Side-chain replacements in an antibody Fv against S-adenosylmethionine decarboxylase proenzyme

The starting design is an antibody Fv: VH: QVQLVQSGAEMKKPGASVKVSCKASGYNFILSTIHWVRQAPGQGLEWMGWIIIIIDVINYAQKFQDWVTMTRDTSINTAYMELRLRSDDTAVYYCARKEYISRHNLLLDWGQGTLVTVSS VL: DIQMTQSPSFLSASVGDRVTITCRASQGIGNKLAWYQQKPGKAPKLLIYAASNLQRGVPSRFGGSGSGTEFTLTISSLQPEDFATYYCQQLLHRPHTFGPGTKVEIK

Its target is S-adenosylmethionine decarboxylase proenzyme: MEYSTFGRHVAVDTWGVEFELLNDAQFLEAQLVEAAEACGATVMSVQSKQFEPQGATVLVLLSESHLSIHTYPERGFAAIDCYTCGETVDPQLAIDYLVSVLKPKKTYAKKLIRGLGELQVESPKCKLAELV

In silico complex, binder last:
Amino acid sequence: MEYSTFGRHVAVDTWGVEFELLNDAQFLEAQLVEAAEACGATVMSVQSKQFEPQGATVLVLLSESHLSIHTYPERGFAAIDCYTCGETVDPQLAIDYLVSVLKPKKTYAKKLIRGLGELQVESPKCKLAELV
Amino acid sequence: QVQLVQSGAEMKKPGASVKVSCKASGYNFILSTIHWVRQAPGQGLEWMGWIIIIIDVINYAQKFQDWVTMTRDTSINTAYMELRLRSDDTAVYYCARKEYISRHNLLLDWGQGTLVTVSS
Amino acid sequence: DIQMTQSPSFLSASVGDRVTITCRASQGIGNKLAWYQQKPGKAPKLLIYAASNLQRGVPSRFGGSGSGTEFTLTISSLQPEDFATYYCQQLLHRPHTFGPGTKVEIK
Repeated sequence: MEYSTFGRHVAVDTWGVEFELLNDAQFLEAQLVEAAEACGATVMSVQSKQFEPQGATVLVLLSESHLSIHTYPERGFAAIDCYTCGETVDPQLAIDYLVSVLKPKKTYAKKLIRGLGELQVESPKCKLAELV
Repeated sequence: QVQLVQSGAEMKKPGASVKVSCKASGYNFILSTIHWVRQAPGQGLEWMGWIIIIIDVINYAQKFQDWVTMTRDTSINTAYMELRLRSDDTAVYYCARKEYISRHNLLLDWGQGTLVTVSS
Repeated sequence: DIQMTQSPSFLSASVGDRVTITCRASQGIGNKLAWYQQKPGKAPKLLIYAASNLQRGVPSRFGGSGSGTEFTLTISSLQPEDFATYYCQQLLHRPHTFGPGTKVEIK
């Protein structure tokens, strides 16, 4: 078996999210860890920061790479990204979990295929490409 | 106060099905994952799998993959575990809630257990 | 699957004894290990999480240590209420397997 550099990287913008959810770093930390487990990733470590006067950042280190969120509660906005190496962990399940929890009014997403040469955006028929 | 209250004991024959319920209270059931664990008489604990309530995603231990079904009903805050019984499935079946404390997942809250007895 | 073993499977001890129970994982699990106490007819009770952290409300005579593949649960001075079966569980990879248990009986 040969090591692969293959990975999937999903970036998602969520709009219209409740202020209270986005301004709670401890809540977001718990939910990102749950999202990682939902997609079958292994959580290695977590860092989180509650900002003043509002906003939060959570970074989850995975054996398979990472999951993160950065929030702007005053705008109802969160930027989420999940990068996983290999073929066994699909970052889409982590994204699906977080979207279900945050209940945004709008989402915009792109998926990058990494490690195979020039960066490729996944086909328009992919569910991620249709999250607009 | 978090509580998980399970359905009562069952006596069944091999080949019958049993559906054990686990009713949750005292916390937000939607944002939880429920684990199922069984214990045969005089034996140790055996992890059967979990259900992630909000997205209805189930992960079974491979041993149970083909004959156990985990479901939930969010309108009544209840998780279910159904299995098609064989003669060696006599056990106490527990539900447990995964809780996130100090950056670690752990099984803090357990149901009281449901004894399922399989006899011919 | 990560296999978990415990030793001893059974021990007899007297009130006041120091008791040590060992748990071994078939591969490294970092500190993703919990210890439970179970009394007959009762659900398991969490004692230790993350290998060494004492759960709230658990007496300080209980302690946990170890990382990687080898872990211990120690009871520094055994009390009458401590006669029970003790299980470890790894929480790194699914299935989240339990050890086979260690029964502690009165001598």

All structures and outcomes here come from computation, not from measurement. Binder residues carry H: (heavy) or L: (light), target residues have no prefix, and numbering is sequential along each chain.

The Fv sits on a largely helical surface. CDR-H3 faces acidic side chains: H:Lys98 forms salt bridges with Glu34 and Glu37, H:Tyr100 and H:Arg103 engage Glu29, and H:Asn105 hydrogen-bonds to Glu37. In CDR-H2, H:Ile52, H:Ile54 and H:Ile55 gather around Tyr97. CDR-H1 touches Glu34 and Val101, while CDR-L3 rests on Thr42. Each candidate is built from the current lead, the best design so far, and compared with it.

1. The affinity of H:p.Thr33His/L:p.Leu92Ser is estimated to be far lower than that of the starting design. H:Thr33 hydrogen-bonds to Glu34, and L:Leu92 lies against Thr42. The candidate has no reliable pose, so we can only infer that histidine fits the threonine's place poorly, or that serine gives up useful packing.

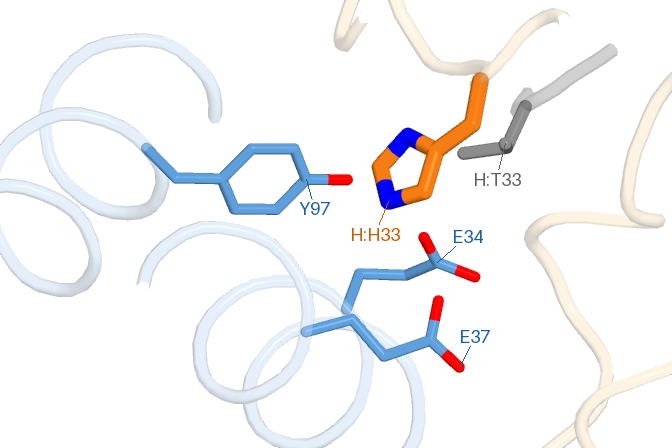
H:p.Thr33His is shown near Glu34, Glu37 and Tyr97, with the old side chain gray, the new one orange and target residues blue. These views use one predicted model apiece and draw its polar contacts as dashes; the discussion ignores those that don't recur across predictions.

2. Relative to the starting design, H:p.Ile52Val/H:p.Ser102Asn is predicted to bind better, and it becomes the current lead. The smaller valine keeps the isoleucine's contacts with Ala38 and Tyr97, and neither residue at H:102 touches the target steadily. The contacts do not explain the gain.

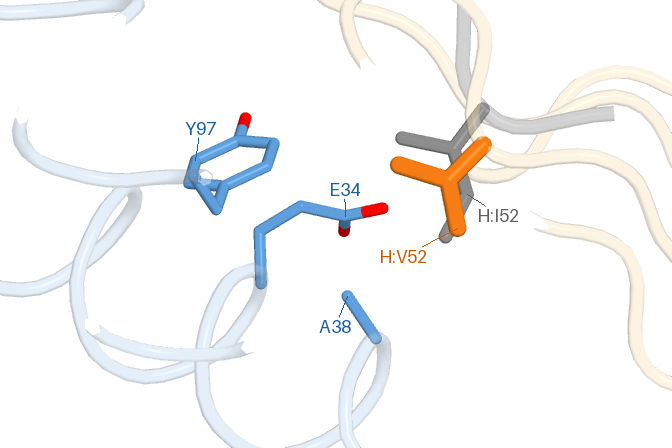
H:p.Ile52Val is shown with Glu34, Ala38 and Tyr97.

3. If the lead receives H:p.Leu31Arg/L:p.Arg94Leu, it is expected to bind much less strongly. In the lead, H:Leu31 meets Val101 and L:Arg94 meets Gly40; the candidate cannot be placed with confidence. A charged arginine plausibly suits the nonpolar Val101 poorly, although either replacement could be responsible.

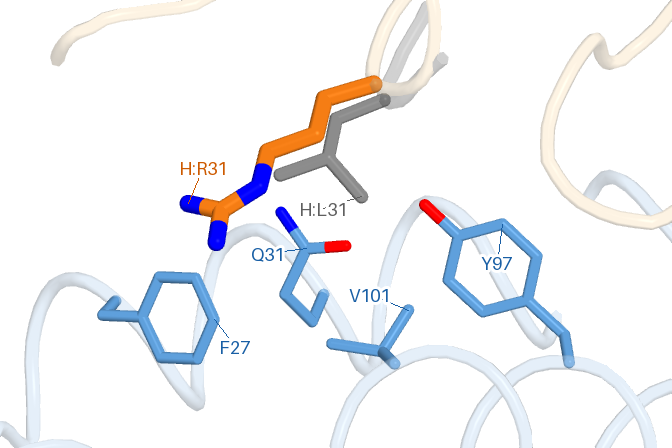
H:p.Leu31Arg is laid onto the lead's pose beside Phe27, Gln31, Tyr97 and Val101.

4. Were the lead to take on H:p.Ile55Val/L:p.Arg94Tyr, the predicted result would be a large loss of binding. No dependable pose emerges. Shortening H:Ile55 may loosen its fit against Tyr97, while tyrosine puts a rigid, neutral ring in place of the flexible arginine by Gly40.

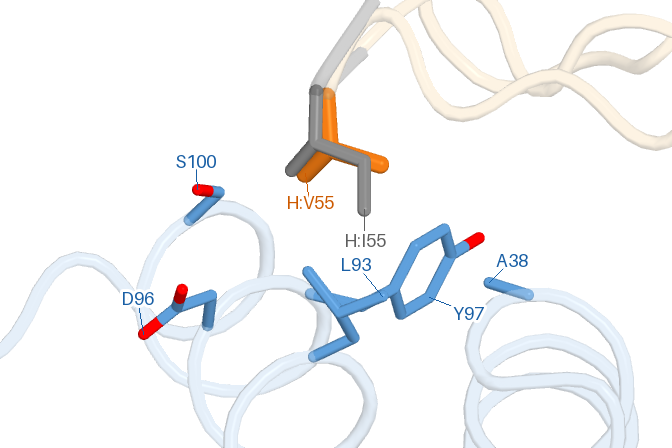
H:p.Ile55Val is laid onto the lead's pose near Leu93, Asp96, Tyr97 and Ser100.

5. The affinity of H:p.Arg103Asp/L:p.Arg94Ser is estimated to be far below the lead's. H:Arg103 forms a salt bridge with Glu29 and hydrogen-bonds to Ser48. Aspartate instead sets a negative charge beside Glu29, probably turning attraction into repulsion. L:Ser94 also loses the Gly40 contact, so the cost may be shared.

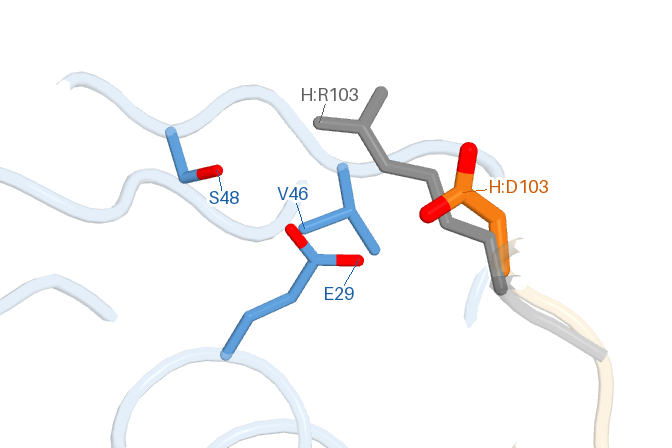
H:p.Arg103Asp is shown with Glu29, Val46 and Ser48.

6. Relative to the lead, H:p.Lys98Tyr/L:p.His96Thr is predicted to bind far worse. Its position on the target is uncertain. L:His96 has no steady contact to lose, so the likelier cause is that neutral tyrosine cannot reproduce the salt bridges of H:Lys98 with Glu34 and Glu37.

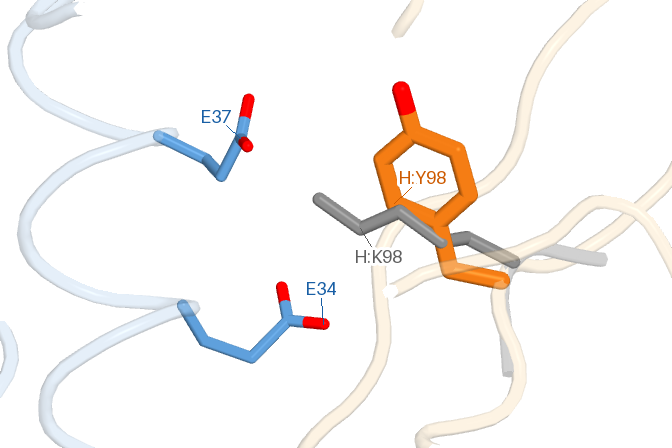
H:p.Lys98Tyr is shown with Glu34 and Glu37.

7. If the lead receives H:p.Val52Ile/H:p.Lys98Glu, it is expected to bind much more weakly. The modelled pose changes: H:Glu98 pairs with Arg75, and H:Ile52 meets Trp15 rather than Ala38 and Tyr97. Reversing the charge that faces Glu34 and Glu37 probably makes the original site unfavorable.

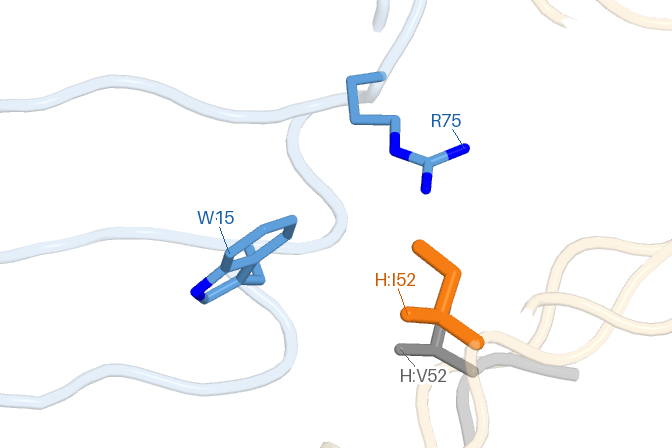
H:p.Val52Ile is shown with Trp15 and Arg75, the old binder laid onto the new pose.

8. Were the lead to take on H:p.Lys98Ser/L:p.Leu92Phe, predicted binding would fall sharply. The model finds no trustworthy placement. Serine is short and uncharged, so it presumably cannot stand in for lysine at Glu34 and Glu37, and phenylalanine may be too bulky where leucine meets Thr42.

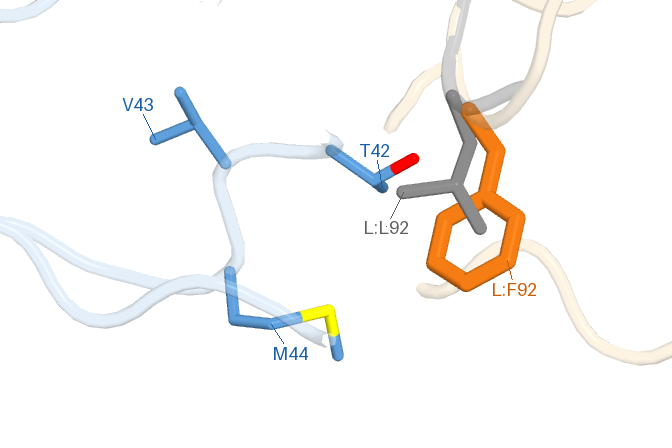
L:p.Leu92Phe is laid onto the lead's pose beside Thr42, Val43 and Met44.

9. The affinity of H:p.Tyr100Ser/L:p.Leu92Ala is estimated to be far lower than the lead's. H:Tyr100 hydrogen-bonds to Glu29 and lies across Glu29, Ala30 and Val33. Shrinking it, along with the leucine at Thr42, likely removes considerable packing surface, though the candidate's own contacts are unresolved.

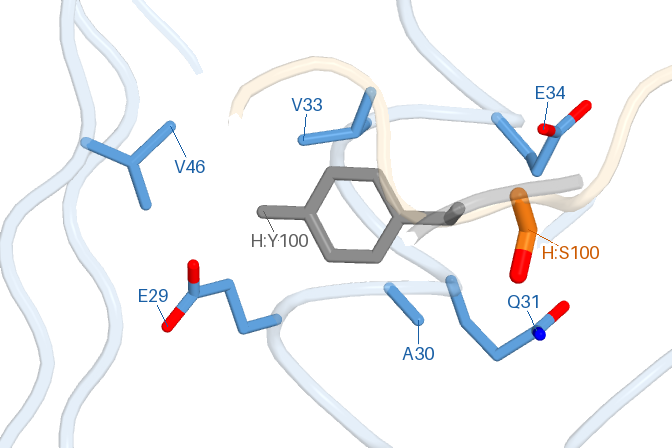
H:p.Tyr100Ser is shown with Glu29, Ala30, Val33 and neighboring residues.

10. Relative to the lead, H:p.Val52Pro/H:p.Asn59Met/H:p.Asn105Ser is predicted to bind about the same, and it is not carried forward. H:Pro52 keeps Ala38 but loses Tyr97. H:Met59 reaches Cys39, where asparagine has no steady contact, and H:Ser105 preserves the hydrogen bond to Glu37. The gain and loss may cancel, or each may matter little.

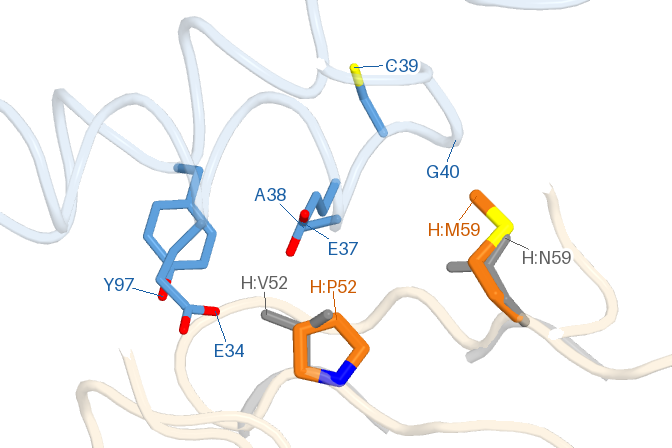
H:p.Val52Pro/H:p.Asn59Met is shown near Glu37, Ala38, Cys39 and Tyr97.

11. If the lead receives H:p.Tyr100Lys/H:p.Arg103Thr, it is expected to bind far less strongly. Both original residues engage Glu29, and without them no convincing pose appears. Lysine keeps a positive charge in the loop, but charge alone apparently cannot replace the tyrosine's flat surface and the arginine's reach.

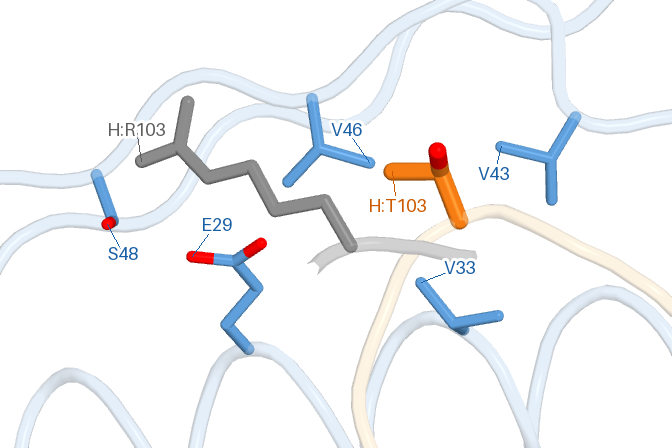
H:p.Arg103Thr is shown near Glu29, Val33, Val46 and Ser48.

12. Were the lead to take on H:p.Trp50Asp/H:p.Val52Trp/H:p.Ile55Trp, the computed result would be a large loss of binding. H:Trp50 rests against Glu37, which aspartate could repel. The new tryptophans may also overcrowd the space around Ala38 and Tyr97. Without a reliable pose, these remain inferences.

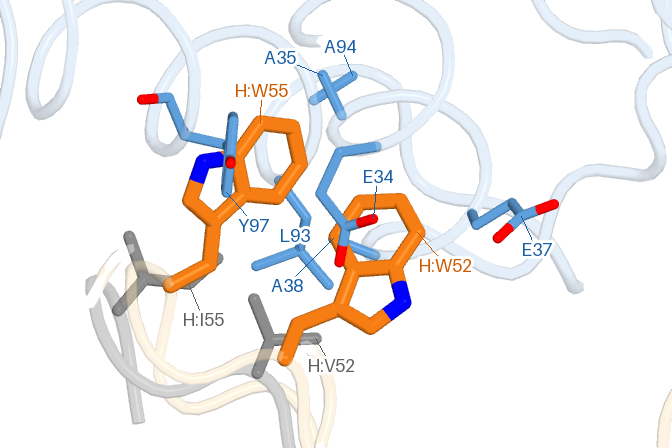
H:p.Val52Trp/H:p.Ile55Trp is laid onto the lead's pose near Glu34, Ala38, Leu93 and Tyr97.

13. The affinity of H:p.Asn59Leu/H:p.Lys98Arg/H:p.Tyr100Ile is estimated to be far below the lead's. Its placement is unclear, and H:Asn59 has no steady contact to forfeit. Arginine retains the charge facing Glu34 and Glu37, so the loss may reflect its broader shape, or isoleucine's lack of the ring and hydroxyl that H:Tyr100 offers Glu29.

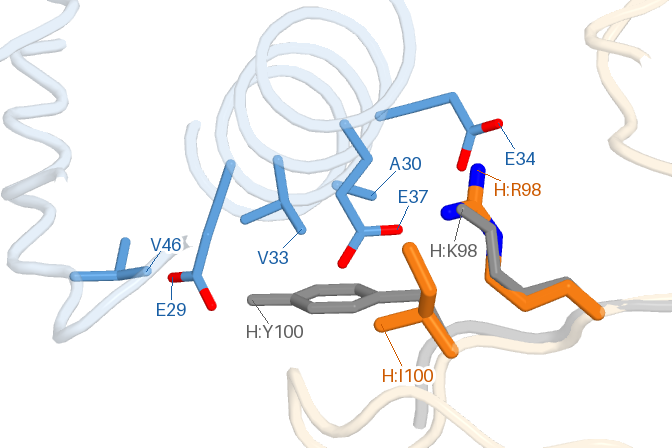
H:p.Lys98Arg/H:p.Tyr100Ile is laid onto the lead's pose near Glu29, Val33, Glu34 and Glu37.

14. Relative to the lead, H:p.Ile54Leu/H:p.Val57Lys/H:p.Leu106Val is predicted to bind worse. H:Leu54 keeps Tyr97 and Ser100 but loses Val101. H:Lys57 lies against Ala38, whereas valine only grazes Ala38 and Leu93, and H:106 has no steady contact either way. The altered branching at H:54, or a charge beside nonpolar residues, may explain the decline.

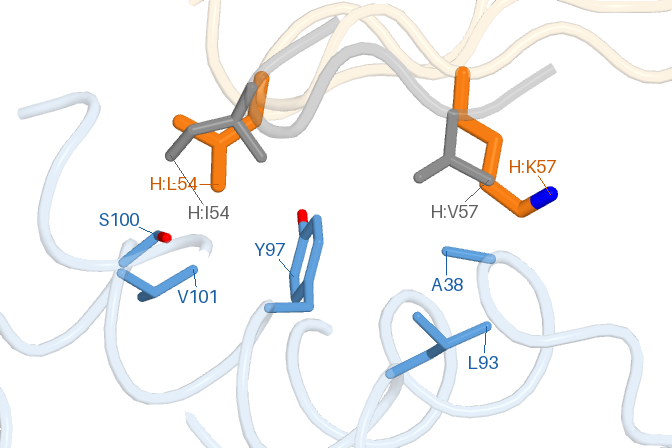
H:p.Ile54Leu/H:p.Val57Lys is shown with Ala38, Leu93, Tyr97, Ser100 and Val101.

15. If the lead receives H:p.Val52Tyr/H:p.Ile55Tyr/H:p.Arg103Tyr, it is expected to bind much less strongly. The model cannot settle on a pose. Aromatic rings may be too large where valine and isoleucine fit against Tyr97, and H:Tyr103 cannot form the arginine's salt bridge with Glu29.

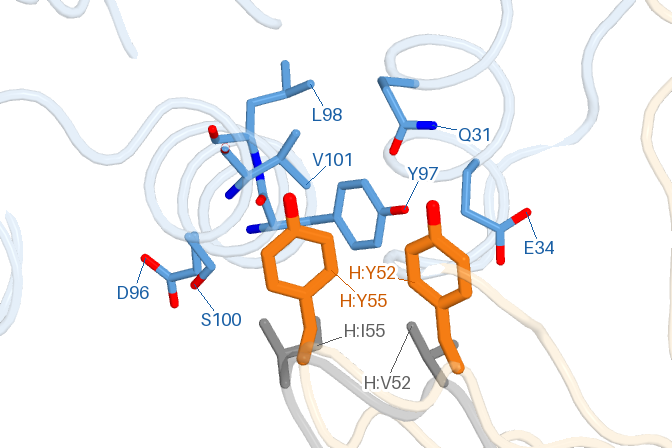
H:p.Val52Tyr/H:p.Ile55Tyr is laid onto the lead's pose near Glu34, Tyr97, Ser100 and Val101.

16. Were the lead to take on H:p.Val57Leu/H:p.Arg103Lys/L:p.Gly30Leu, predicted binding would improve, so this candidate becomes the current lead. H:Leu57 turns a glancing touch on Ala38 into packing, and L:Leu30 reaches Met44, where glycine has no steady contact. H:Lys103 keeps the Glu29 salt bridge and touches Val46, but loses the Ser48 hydrogen bond. Added nonpolar contact with the charge preserved is a plausible explanation, though no single replacement can be credited.

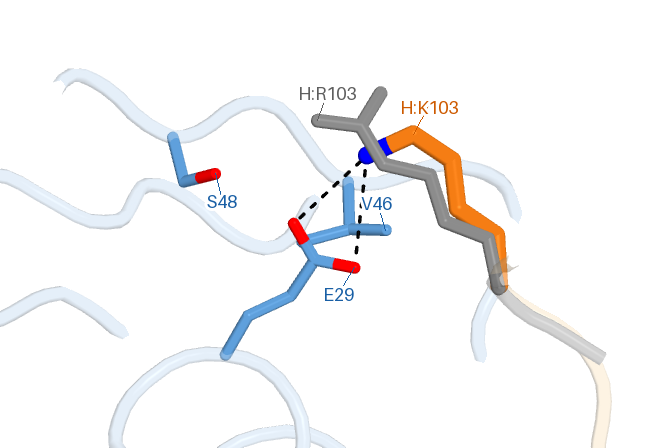
H:p.Arg103Lys is shown with Glu29, Val46 and Ser48.

17. The affinity of H:p.Val52Ile/L:p.His96Tyr is estimated to be higher than the current lead's, and both replacements are kept. H:Ile52 adds Glu34 to the valine's contacts with Ala38 and Tyr97. Unlike histidine, L:Tyr96 rests against Glu37 and hydrogen-bonds to it. H:Trp50 also gains a hydrogen bond to Glu37, and L:Arg94 gains one to its backbone. In exchange, Glu37 loses its salt bridge with H:Lys98 and its hydrogen bond with H:Asn105, and H:Lys103 leaves Val46. The gain may come from this rearrangement, the fuller packing at H:52, or both.

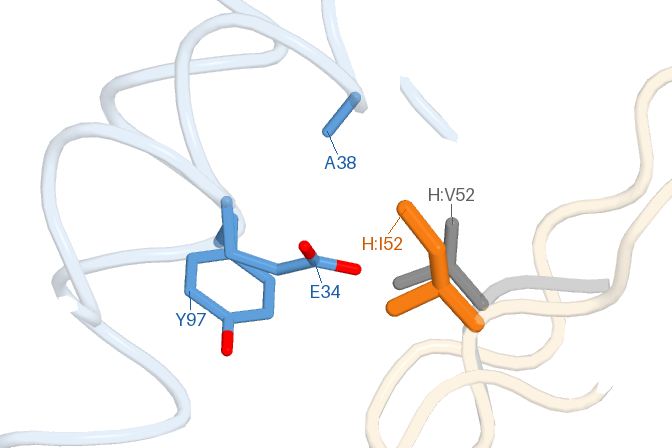
H:p.Val52Ile is shown with Glu34, Ala38 and Tyr97.

Candidate 17 is the best design overall and is predicted to bind far better than the start, with a confidently modelled interface. It carries H:p.Val57Leu/H:p.Ser102Asn/H:p.Arg103Lys/L:p.Gly30Leu/L:p.His96Tyr, with H:52 back at isoleucine.

Its sequence is: VH: QVQLVQSGAEMKKPGASVKVSCKASGYNFILSTIHWVRQAPGQGLEWMGWIIIIIDLINYAQKFQDWVTMTRDTSINTAYMELRLRSDDTAVYYCARKEYINKHNLLLDWGQGTLVTVSS VL: DIQMTQSPSFLSASVGDRVTITCRASQGILNKLAWYQQKPGKAPKLLIYAASNLQRGVPSRFGGSGSGTEFTLTISSLQPEDFATYYCQQLLHRPYTFGPGTKVEIK

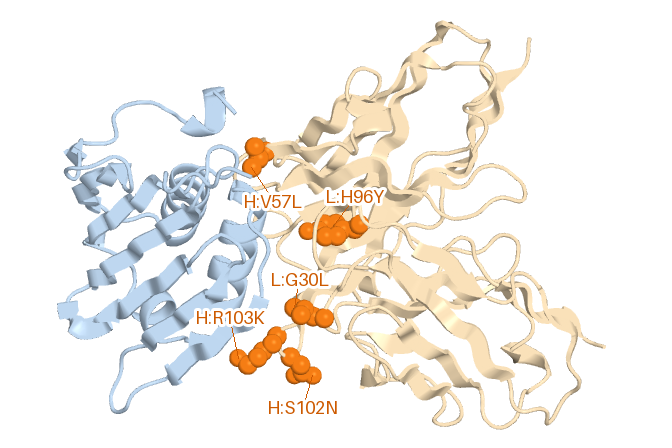
The final complex shows the target in pale blue and the binder in pale orange, with side chains that differ from the start as orange spheres.

For this target, the predictions favor positive charges and hydrogen-bond donors facing the helical glutamates. H:Lys98 and H:Thr33 serve Glu34, H:Tyr100 and a lysine or arginine at H:103 serve Glu29, and H:Trp50, L:Arg94 and L:Tyr96 surround Glu37.

Around these, they favor medium-sized aliphatic side chains: isoleucine or valine at H:52 and isoleucines at H:54 and H:55 against Tyr97, with H:Leu31 on Val101, H:Leu57 on Ala38, L:Leu30 on Met44 and L:Leu92 on Thr42.

They disfavor designs with acidic or neutral residues at H:98 or H:103, aromatic bulk at H:52 and H:55, or replacements of H:Tyr100, L:Leu92 or L:Arg94. Because every candidate changes several positions together, each of these preferences is an inference from combinations.